# Mutating a minibinder at the catalytic cysteine of a peroxiredoxin

A cysteine at the start of a helix marks this site on a thioredoxin-dependent peroxiredoxin from a Flavobacteriaceae bacterium. Such enzymes use that cysteine to reduce peroxides.

Target sequence: MLNLGDKVEEFEGFNQDGRKVKLSDYLDKNLILFFYPKASTPGCTLEACNLSEHFEDFQKKGYNVLGVSADSVERQKKFKEKFNLSYDLIADVDKKIIDQFGVFGEKQFMGKTHMGIYRTTFVISKQSVITQRIDKVKTKEHHSQIQIE

Starting binder, 68 residues: RELVRFKSKEDAREFREYVREEGLSPEEAYDEALAFYEAMGPSGVIIFDASDDYDENQRAYEELKALL

Folding the sequences together gives this model.
């Protein structure tokens, strides 16, 4: 898993509209990049809506927001539209971005092991360096866990 | 008809204990249970019969929450 001080290499993917986007497209500001297990599920919805409610404040303080999951373009579009999310979602179907950040791996559920996406948030500077990693996301108040001015 | 069920009463008790020990909200618990089911399928400890339809998933969520 990438960590504080790591340089993030350029990546590309398709957003919820099927448009190709790159990491550098979001680094005109610092970037809040959050990974979630599955679009439109209750926990992911709370997390995404919480960040969307604070999107304007993030922008004013010099932060973009970008969500990533392995959901299809169509599912990401439905998720963004249904909840009126203020930021882009990447359909990382092949998990290329997810694997780059190391946020896919073994998870425990009731003492049993399975593979899954770790709910993780990274803050990335304009110089493409990780300045914060949040591994224990509190979905209803996630904005408060992010260190900004 | 149940949209979410555990394979045994013991699994249901272990689920409640797991959620408490991990400090998960009902929403987070649902996401974790669904991720496990999607990875392990019907051979796991929990079965989901809900489609990807939002309203059905909301009903499944309420069923799971009621087990907590």
């Amino acid at each position: 898993m990438l960590n504080l001080g790591d340089k993030v290499e350029e990546f590309e993917g398709f957003n919820q509209d099927g448009r190709k986007v790159k990491l550098s497209d979001y680094l005109d500001k610092n970037l809040i990049l959050f990974f979630y297990p599955k679009a439109s599920t209750p926990g992911c919805t709370l997390e995404a809506c919480n960040l969307s409610e604070h999107f304007e404040d993030f922008q004013k303080k010099g932060y973009n927001v970008l969500g990533v999951s392995a959901d299809s373009v169509e599912r990401q579009k439905k998720f963004k539209e249904k909840f009126n999310l203020s930021y882009d979602l990447i359909a990382d179907v092949d998990k290329k971005i997810i694997d780059q950040f190391g946020v896919f791996g073994e998870k425990q559920f009731m003492g049993k092991t399975h593979m899954g996406i770790y709910r993780t948030t990274f803050v990335i500077s304009k110089q493409s360096v990780i300045t914060q990693r949040i591994d224990k996301v509190k979905t209803k108040e996630h904005h408060s866990q992010i260190q900004i001015e | 008809r149940e949209l979410v069920r555990f394979k045994s009463k013991e699994d249901a008790r272990e689920f409640r204990e797991y959620v408490r020990e991990e400090g998960l909200s009902p929403e987070e618990a649902y996401d974790e249970a669904l991720a496990f089911y999607e990875a392990m399928g019907p051979s796991g400890v929990i079965i989901f019969d809900a489609s990807d339809d939002y309203d059905e998933n909301q009903r499944a969520y309420e069923e799971l929450k009621a087990l907590l």

No binder here has been made or tested; all structures and outcomes are computed. Each mutant is built from the baseline, the best design so far, and compared with it.

## Mutant 1

What follows from Y to L at position 30, D to L at position 31 and L to Q at position 34? The mutant scores far below the baseline and cannot be placed reliably.

In the baseline, binder Y30 rests on target P42, and L34 only grazes the target. Binder D31 hydrogen-bonds to target T41 and the backbone of G43 and C44, and forms a salt bridge with R119. Leucine cannot make these polar bonds, though the mutations' effects are not separable.

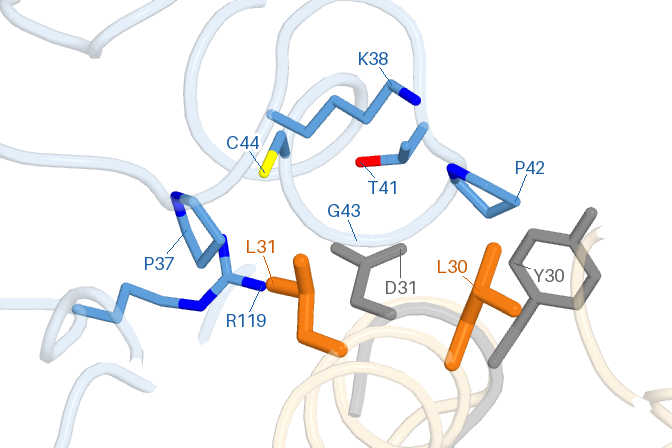
D to L at position 31 and Y to L at position 30, overlaid on the baseline pose near target P42, C44 and R119, with old side chains gray, new ones orange and target residues blue. These views use one predicted model apiece and draw its polar contacts as dashes; the text goes by what most predictions agree on, which may be fewer bonds.

## Mutant 2

How does Y to L at position 30 fare alone? It is computed to be unfavorable.

Leucine still touches target P42, and binder L34 gains contact with T41, but binder D52 loses its salt bridge to target K38. A flat aromatic ring may suit proline better.

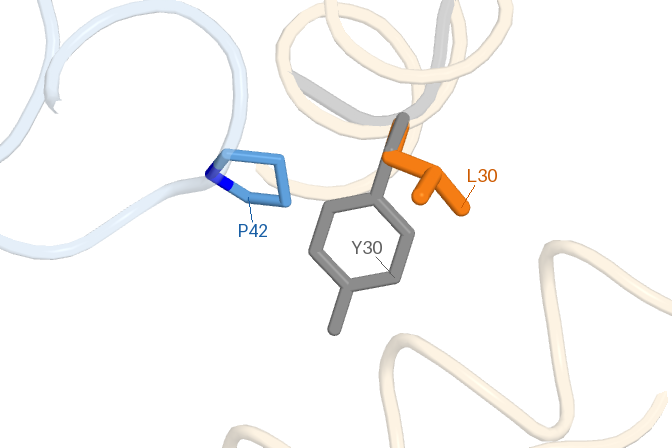
Y to L at position 30, beside target P42.

## Mutant 3

What does D to M at position 31 do? The modelled interface improves, and this mutant becomes the baseline.

Methionine gives up aspartate's polar bonds and packs against target P37. Binder E27 leaves target P42 and L46 to touch G43 and pair with R119, while binder Y54 gains T45 and binder E32 loses its salt bridge to K107. A flexible hydrophobic chain may work here because another carboxylate takes over the arginine.

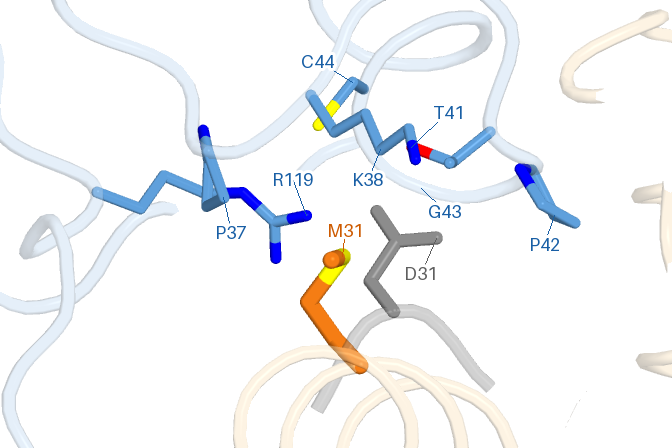
D to M at position 31, with target P37, T41, C44 and R119.

## Mutant 4

What about E to L at position 32, V to I at position 45 and Y to F at position 54? The mutant is far inferior by the score, with no dependable pose.

Baseline E32 and V45 touch target F109 and M110 respectively, while Y54 lies against target S40, T45, K82 and F83. Losing a charge, adding bulk or removing a hydroxyl could each matter.

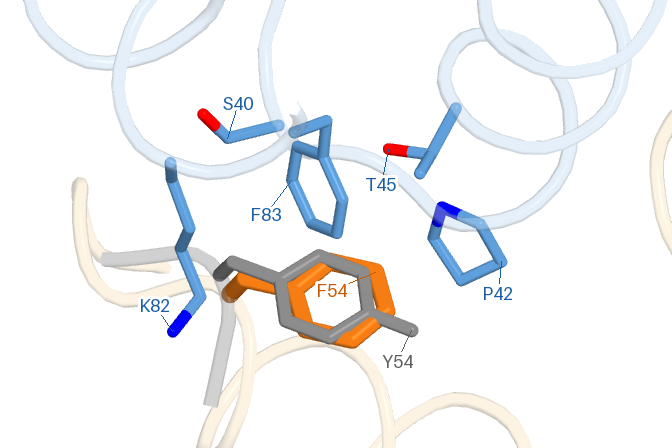
Y to F at position 54, with target S40, T45, K82 and F83.

## Mutant 5

How do D to T at position 11, M to L at position 31 and F to Y at position 36 combine? They are computed to be strongly unfavorable, leaving the placement uncertain.

Binder D11 is peripheral. Branched leucine may fit target P37 less well than methionine, or the added hydroxyl may disturb binder F36's fit against target F109, K112 and H114.

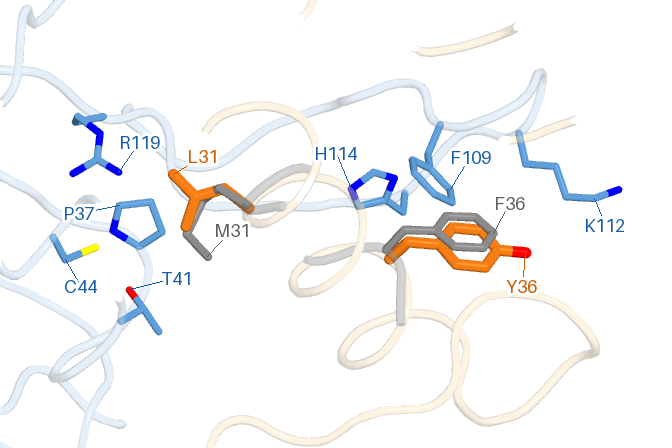
F to Y at position 36 and M to L at position 31, with target P37, F109, K112 and H114.

## Mutant 6

What comes of D to I at position 11, E to R at position 38 and D to E at position 55? The modelled interface deteriorates sharply, and no reliable pose emerges.

Binder D11 and D55 scarcely reach the target, but E38 pairs with target K38. Arginine would turn that attraction into repulsion, making it the likeliest cause.

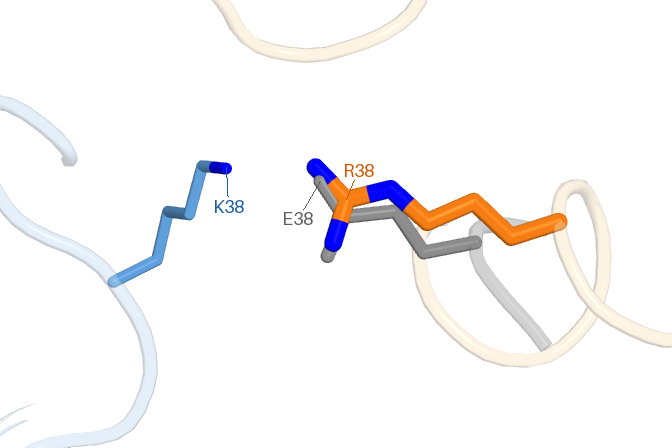
E to R at position 38, beside target K38.

## Mutant 7

Where do F to E at position 15, E to L at position 27 and E to Y at position 32 lead? The mutant scores far below the baseline, without a trustworthy pose.

Binder F15 lies on target F109 and M110, a hydrophobic patch ill suited to glutamate. Leucine removes the carboxylate paired with target R119, and tyrosine adds bulk beside F109. Any could contribute.

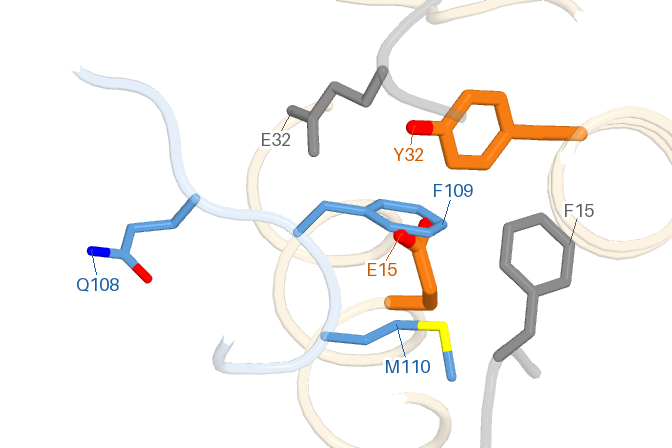
E to Y at position 32 and F to E at position 15, overlaid on the baseline pose near target Q108, F109 and M110.

## Mutant 8

What happens with E to D at position 14, F to W at position 36 and D to N at position 52? The combination is computed to be highly unfavorable, and its pose is unresolved.

Binder E14 only brushes target M110. Tryptophan may crowd target F109, K112 and H114, while asparagine lacks the charge that pairs binder D52 with target K38 and R75.

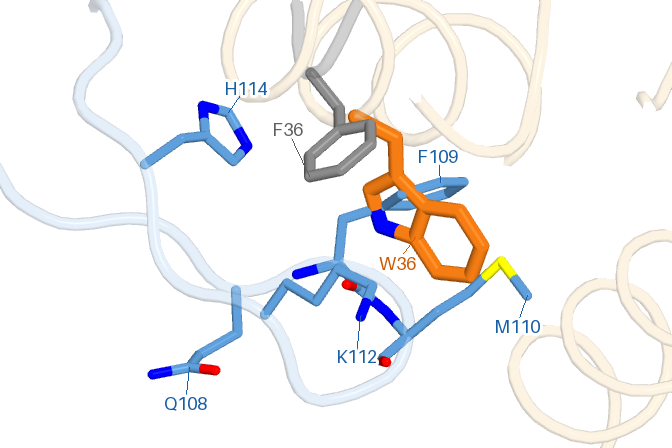
F to W at position 36, overlaid on the baseline pose near target F109, K112 and H114.

## Mutant 9

What is the effect of N to P at position 57? The modelled interface deteriorates severely, with no credible placement.

Binder N57 hydrogen-bonds to the backbone of target S40 and touches T41. Proline cannot donate that bond and probably also distorts the binder's third helix.

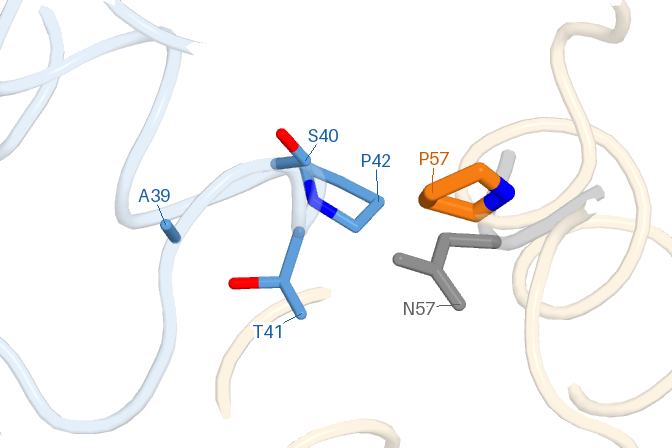
N to P at position 57, overlaid on the baseline pose near target S40, T41 and P42.

## Mutant 10

How does the binder respond to Y to P at position 18, D to E at position 55 and Q to K at position 58? It is far inferior by the score and has no settled pose.

Binder Y18 covers target F109 and M110 and hydrogen-bonds to the Q108 backbone. Proline removes its ring and may break the first helix, a likelier cause than the other mutations, which sit at marginal contacts.

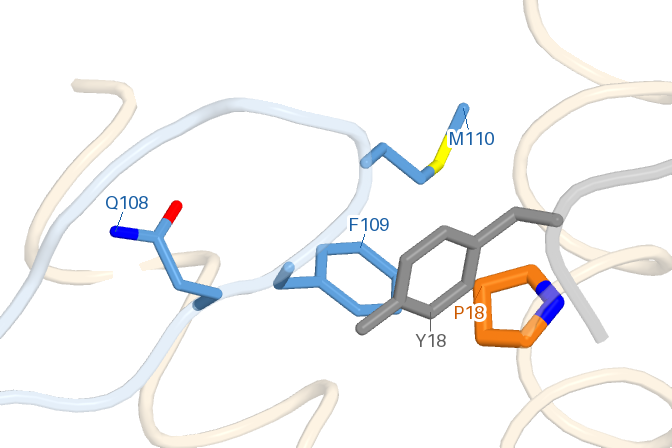
Y to P at position 18, overlaid on the baseline pose near target Q108, F109 and M110.

## Mutant 11

What results from Y to H at position 30, A to R at position 35 and N to L at position 57? The mutant scores far below the baseline, and its position is uncertain.

Histidine offers target T41 and P42 a smaller, more polar ring. Arginine adds bulk and charge near target H114, and leucine forfeits the bond to the S40 backbone. No single cause stands out.

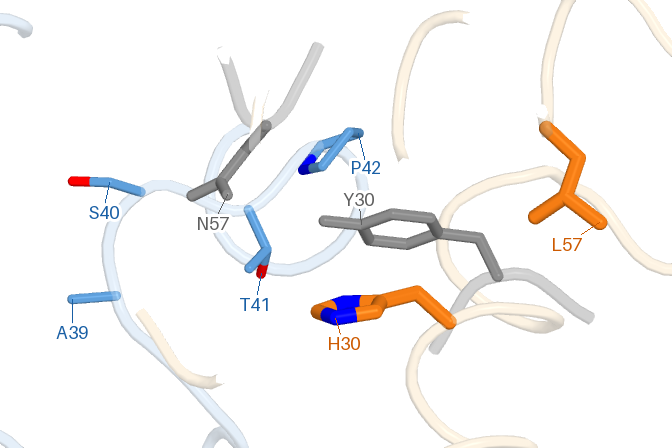
N to L at position 57 and Y to H at position 30, overlaid on the baseline pose near target S40, T41 and P42.

## Mutant 12

What about Y to F at position 18, M to D at position 31 and Y to L at position 61? The mutant is superior by the score and becomes the baseline.

Binder F18 keeps the packing on target F109 and M110 without the Q108 hydrogen bond, and L61 keeps contact with P42. Binder D31 regains target T41, G43, C44 and R119. Binder E27 returns to P42 and L46, E28 gains a bond to the T139 backbone, and N57 loses its bond to S40.

Since aspartate scored below methionine earlier, the mutations at 18 and 61 probably contribute, though neither is isolated.

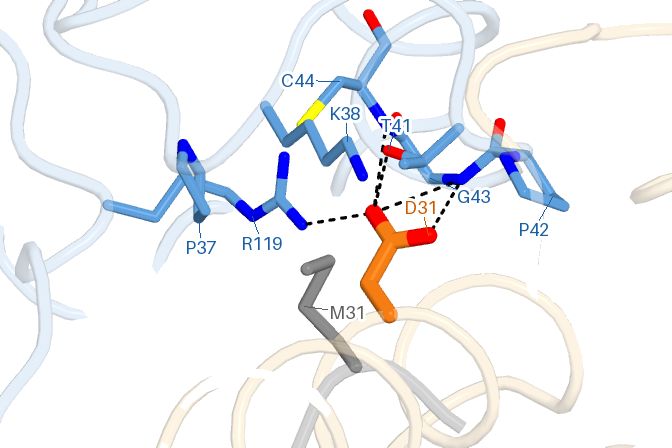
M to D at position 31, with target T41, G43, C44 and R119.

## Mutant 13

How do D to S at position 31, E to L at position 38 and D to F at position 55 fare? Together they are computed to be strongly unfavorable.

Of aspartate's network, serine retains only a hydrogen bond to target R119. The other mutations remove salt bridges to target K38 and K82, and binder E28 lets go of T139. Losing acids opposite these basic residues plausibly explains the drop.

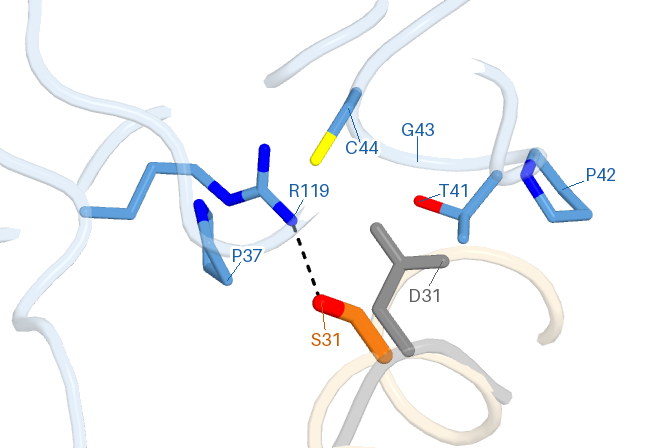
D to S at position 31, with target T41, C44 and R119.

## Mutant 14

What follows from E to R at position 14, D to Y at position 31 and S to D at position 51? The modelled interface deteriorates greatly.

Binder R14 gains packing on target M110, while D51 makes no lasting contact. Tyrosine reaches target P37, as methionine did, but no new partner for R119 appears, and binder E28 loses T139. Touching P37 seems insufficient.

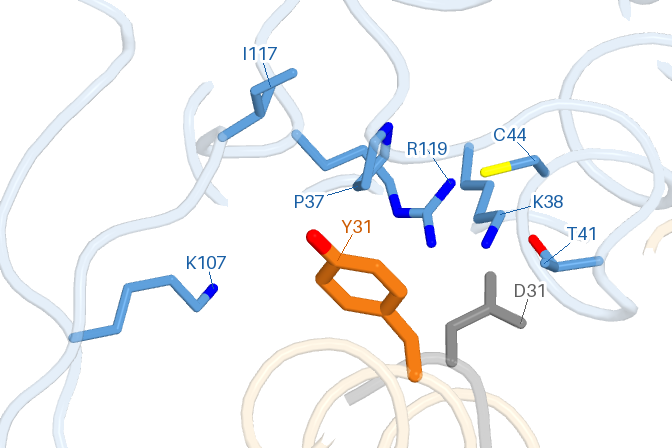
D to Y at position 31, with target P37, C44 and R119.

## Mutant 15

What comes of F to Y at position 15, E to D at position 32 and D to P at position 55? The mutant is far inferior by the score, with no convincing pose.

Tyrosine brings a hydroxyl to target F109 and M110, and the shorter aspartate may miss binder E32's partner, target K107. Proline removes the salt bridge to target K82 and may strain the third helix. Their shares are unknown.

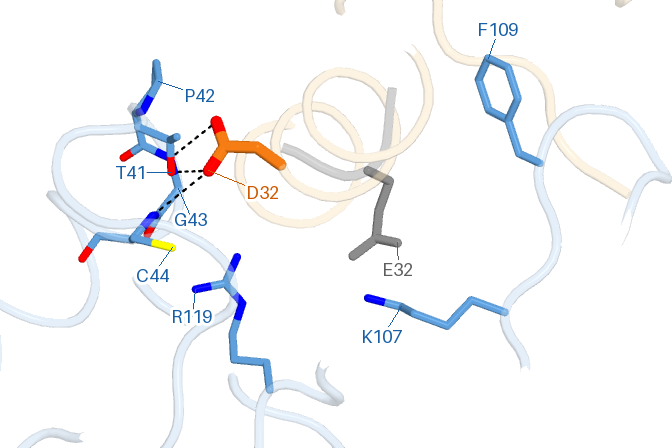
E to D at position 32, with target K107, F109 and R119.

## Mutant 16

What do D to Y at position 11, D to N at position 31 and E to S at position 38 do? The mutant scores far below the baseline.

Binder Y11 gains packing on target M110. N31 keeps hydrogen bonds to target T41 and G43 but loses C44 and R119, while S38 loses K38. The missing charges probably outweigh the added packing.

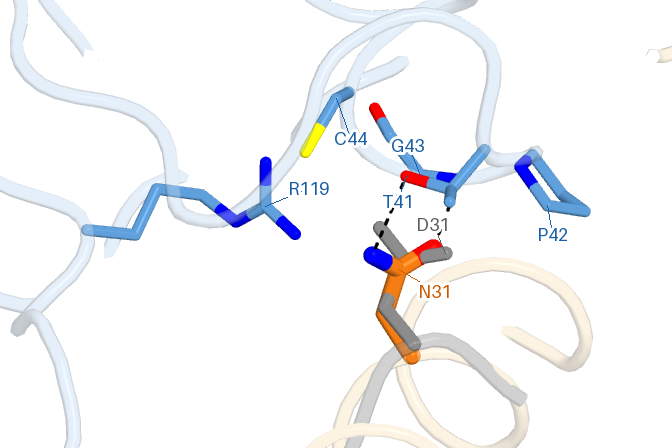
D to N at position 31, with target T41, G43, C44 and R119.

## Mutant 17

What happens with K to E at position 9, A to V at position 50 and A to K at position 66? The mutations are computed to be favorable and enter the baseline.

None of these positions holds a lasting target contact before or after, and binder N57 loses its touch on target P42. The contacts do not explain the gain.

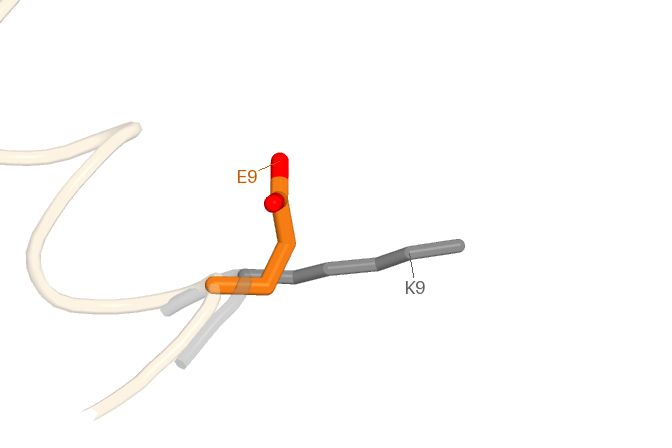
K to E at position 9, with no target residue near enough to draw.

## Mutant 18

How does D to A at position 31 fare? The modelled interface deteriorates sharply, so the baseline stands.

Alanine only grazes target R119 and makes none of aspartate's bonds to T41, G43 or C44. Binder E28 also loses T139. This lone mutation suggests that the network matters greatly when nothing replaces it.

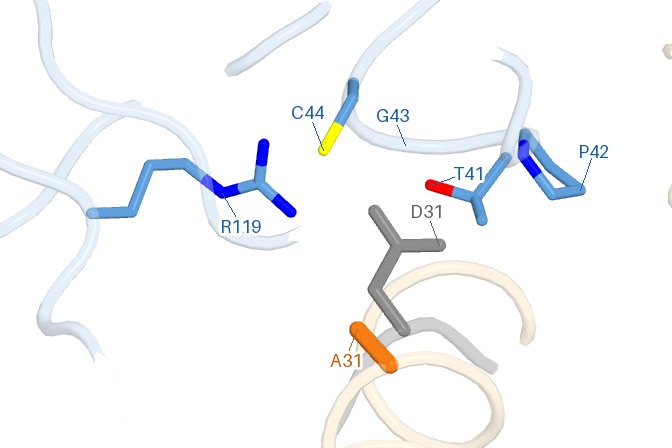
D to A at position 31, with target T41, G43, C44 and R119.

## What the target wants

The best design is mutant 17, which scores far above the start and has a confidently predicted interface. It carries F18, L61, E9, V50 and K66, with D31 restored.

Final sequence: RELVRFKSEEDAREFREFVREEGLSPEEAYDEALAFYEAMGPSGVIIFDVSDDYDENQRALEELKKLL

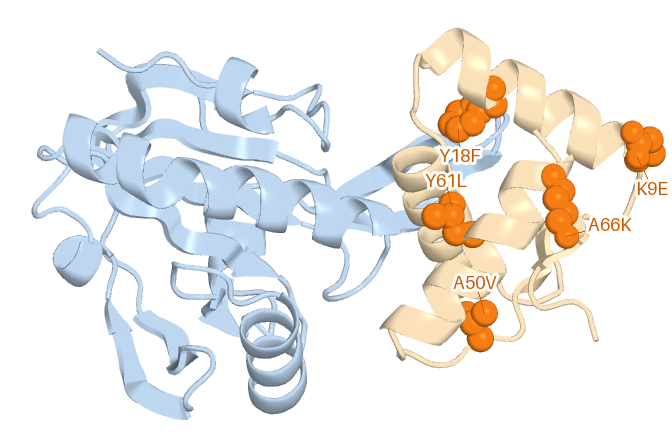
The final complex, with the target pale blue, the binder pale orange and side chains that differ from the start as orange spheres.

The predictions favor aspartate at binder position 31, bonding to target T41, G43, C44 and R119. Methionine also works in one setting, where binder E27 takes over R119. Alanine fares poorly, as do the combinations containing serine, asparagine, leucine or tyrosine there.

They also favor acids around the rim, although the evidence comes mainly from combined mutations. Binder E32 faces target K107, E38 faces K38, D52 faces K38 and R75, and E28 hydrogen-bonds to T139.

Hydrophobic packing completes the predicted interface. Binder F15, F18 and F36 cover the target's F109 region, Y30 and L61 meet P42, and Y54 lies against K82 and F83. Tyrosine is preferred to leucine at position 30, whereas the hydroxyl at 18 appears dispensable.

The predictions argue against prolines in the binder's helices, charge on the face covering target F109 and M110 at position 15, and neutral or positive replacements for the acid facing target K38.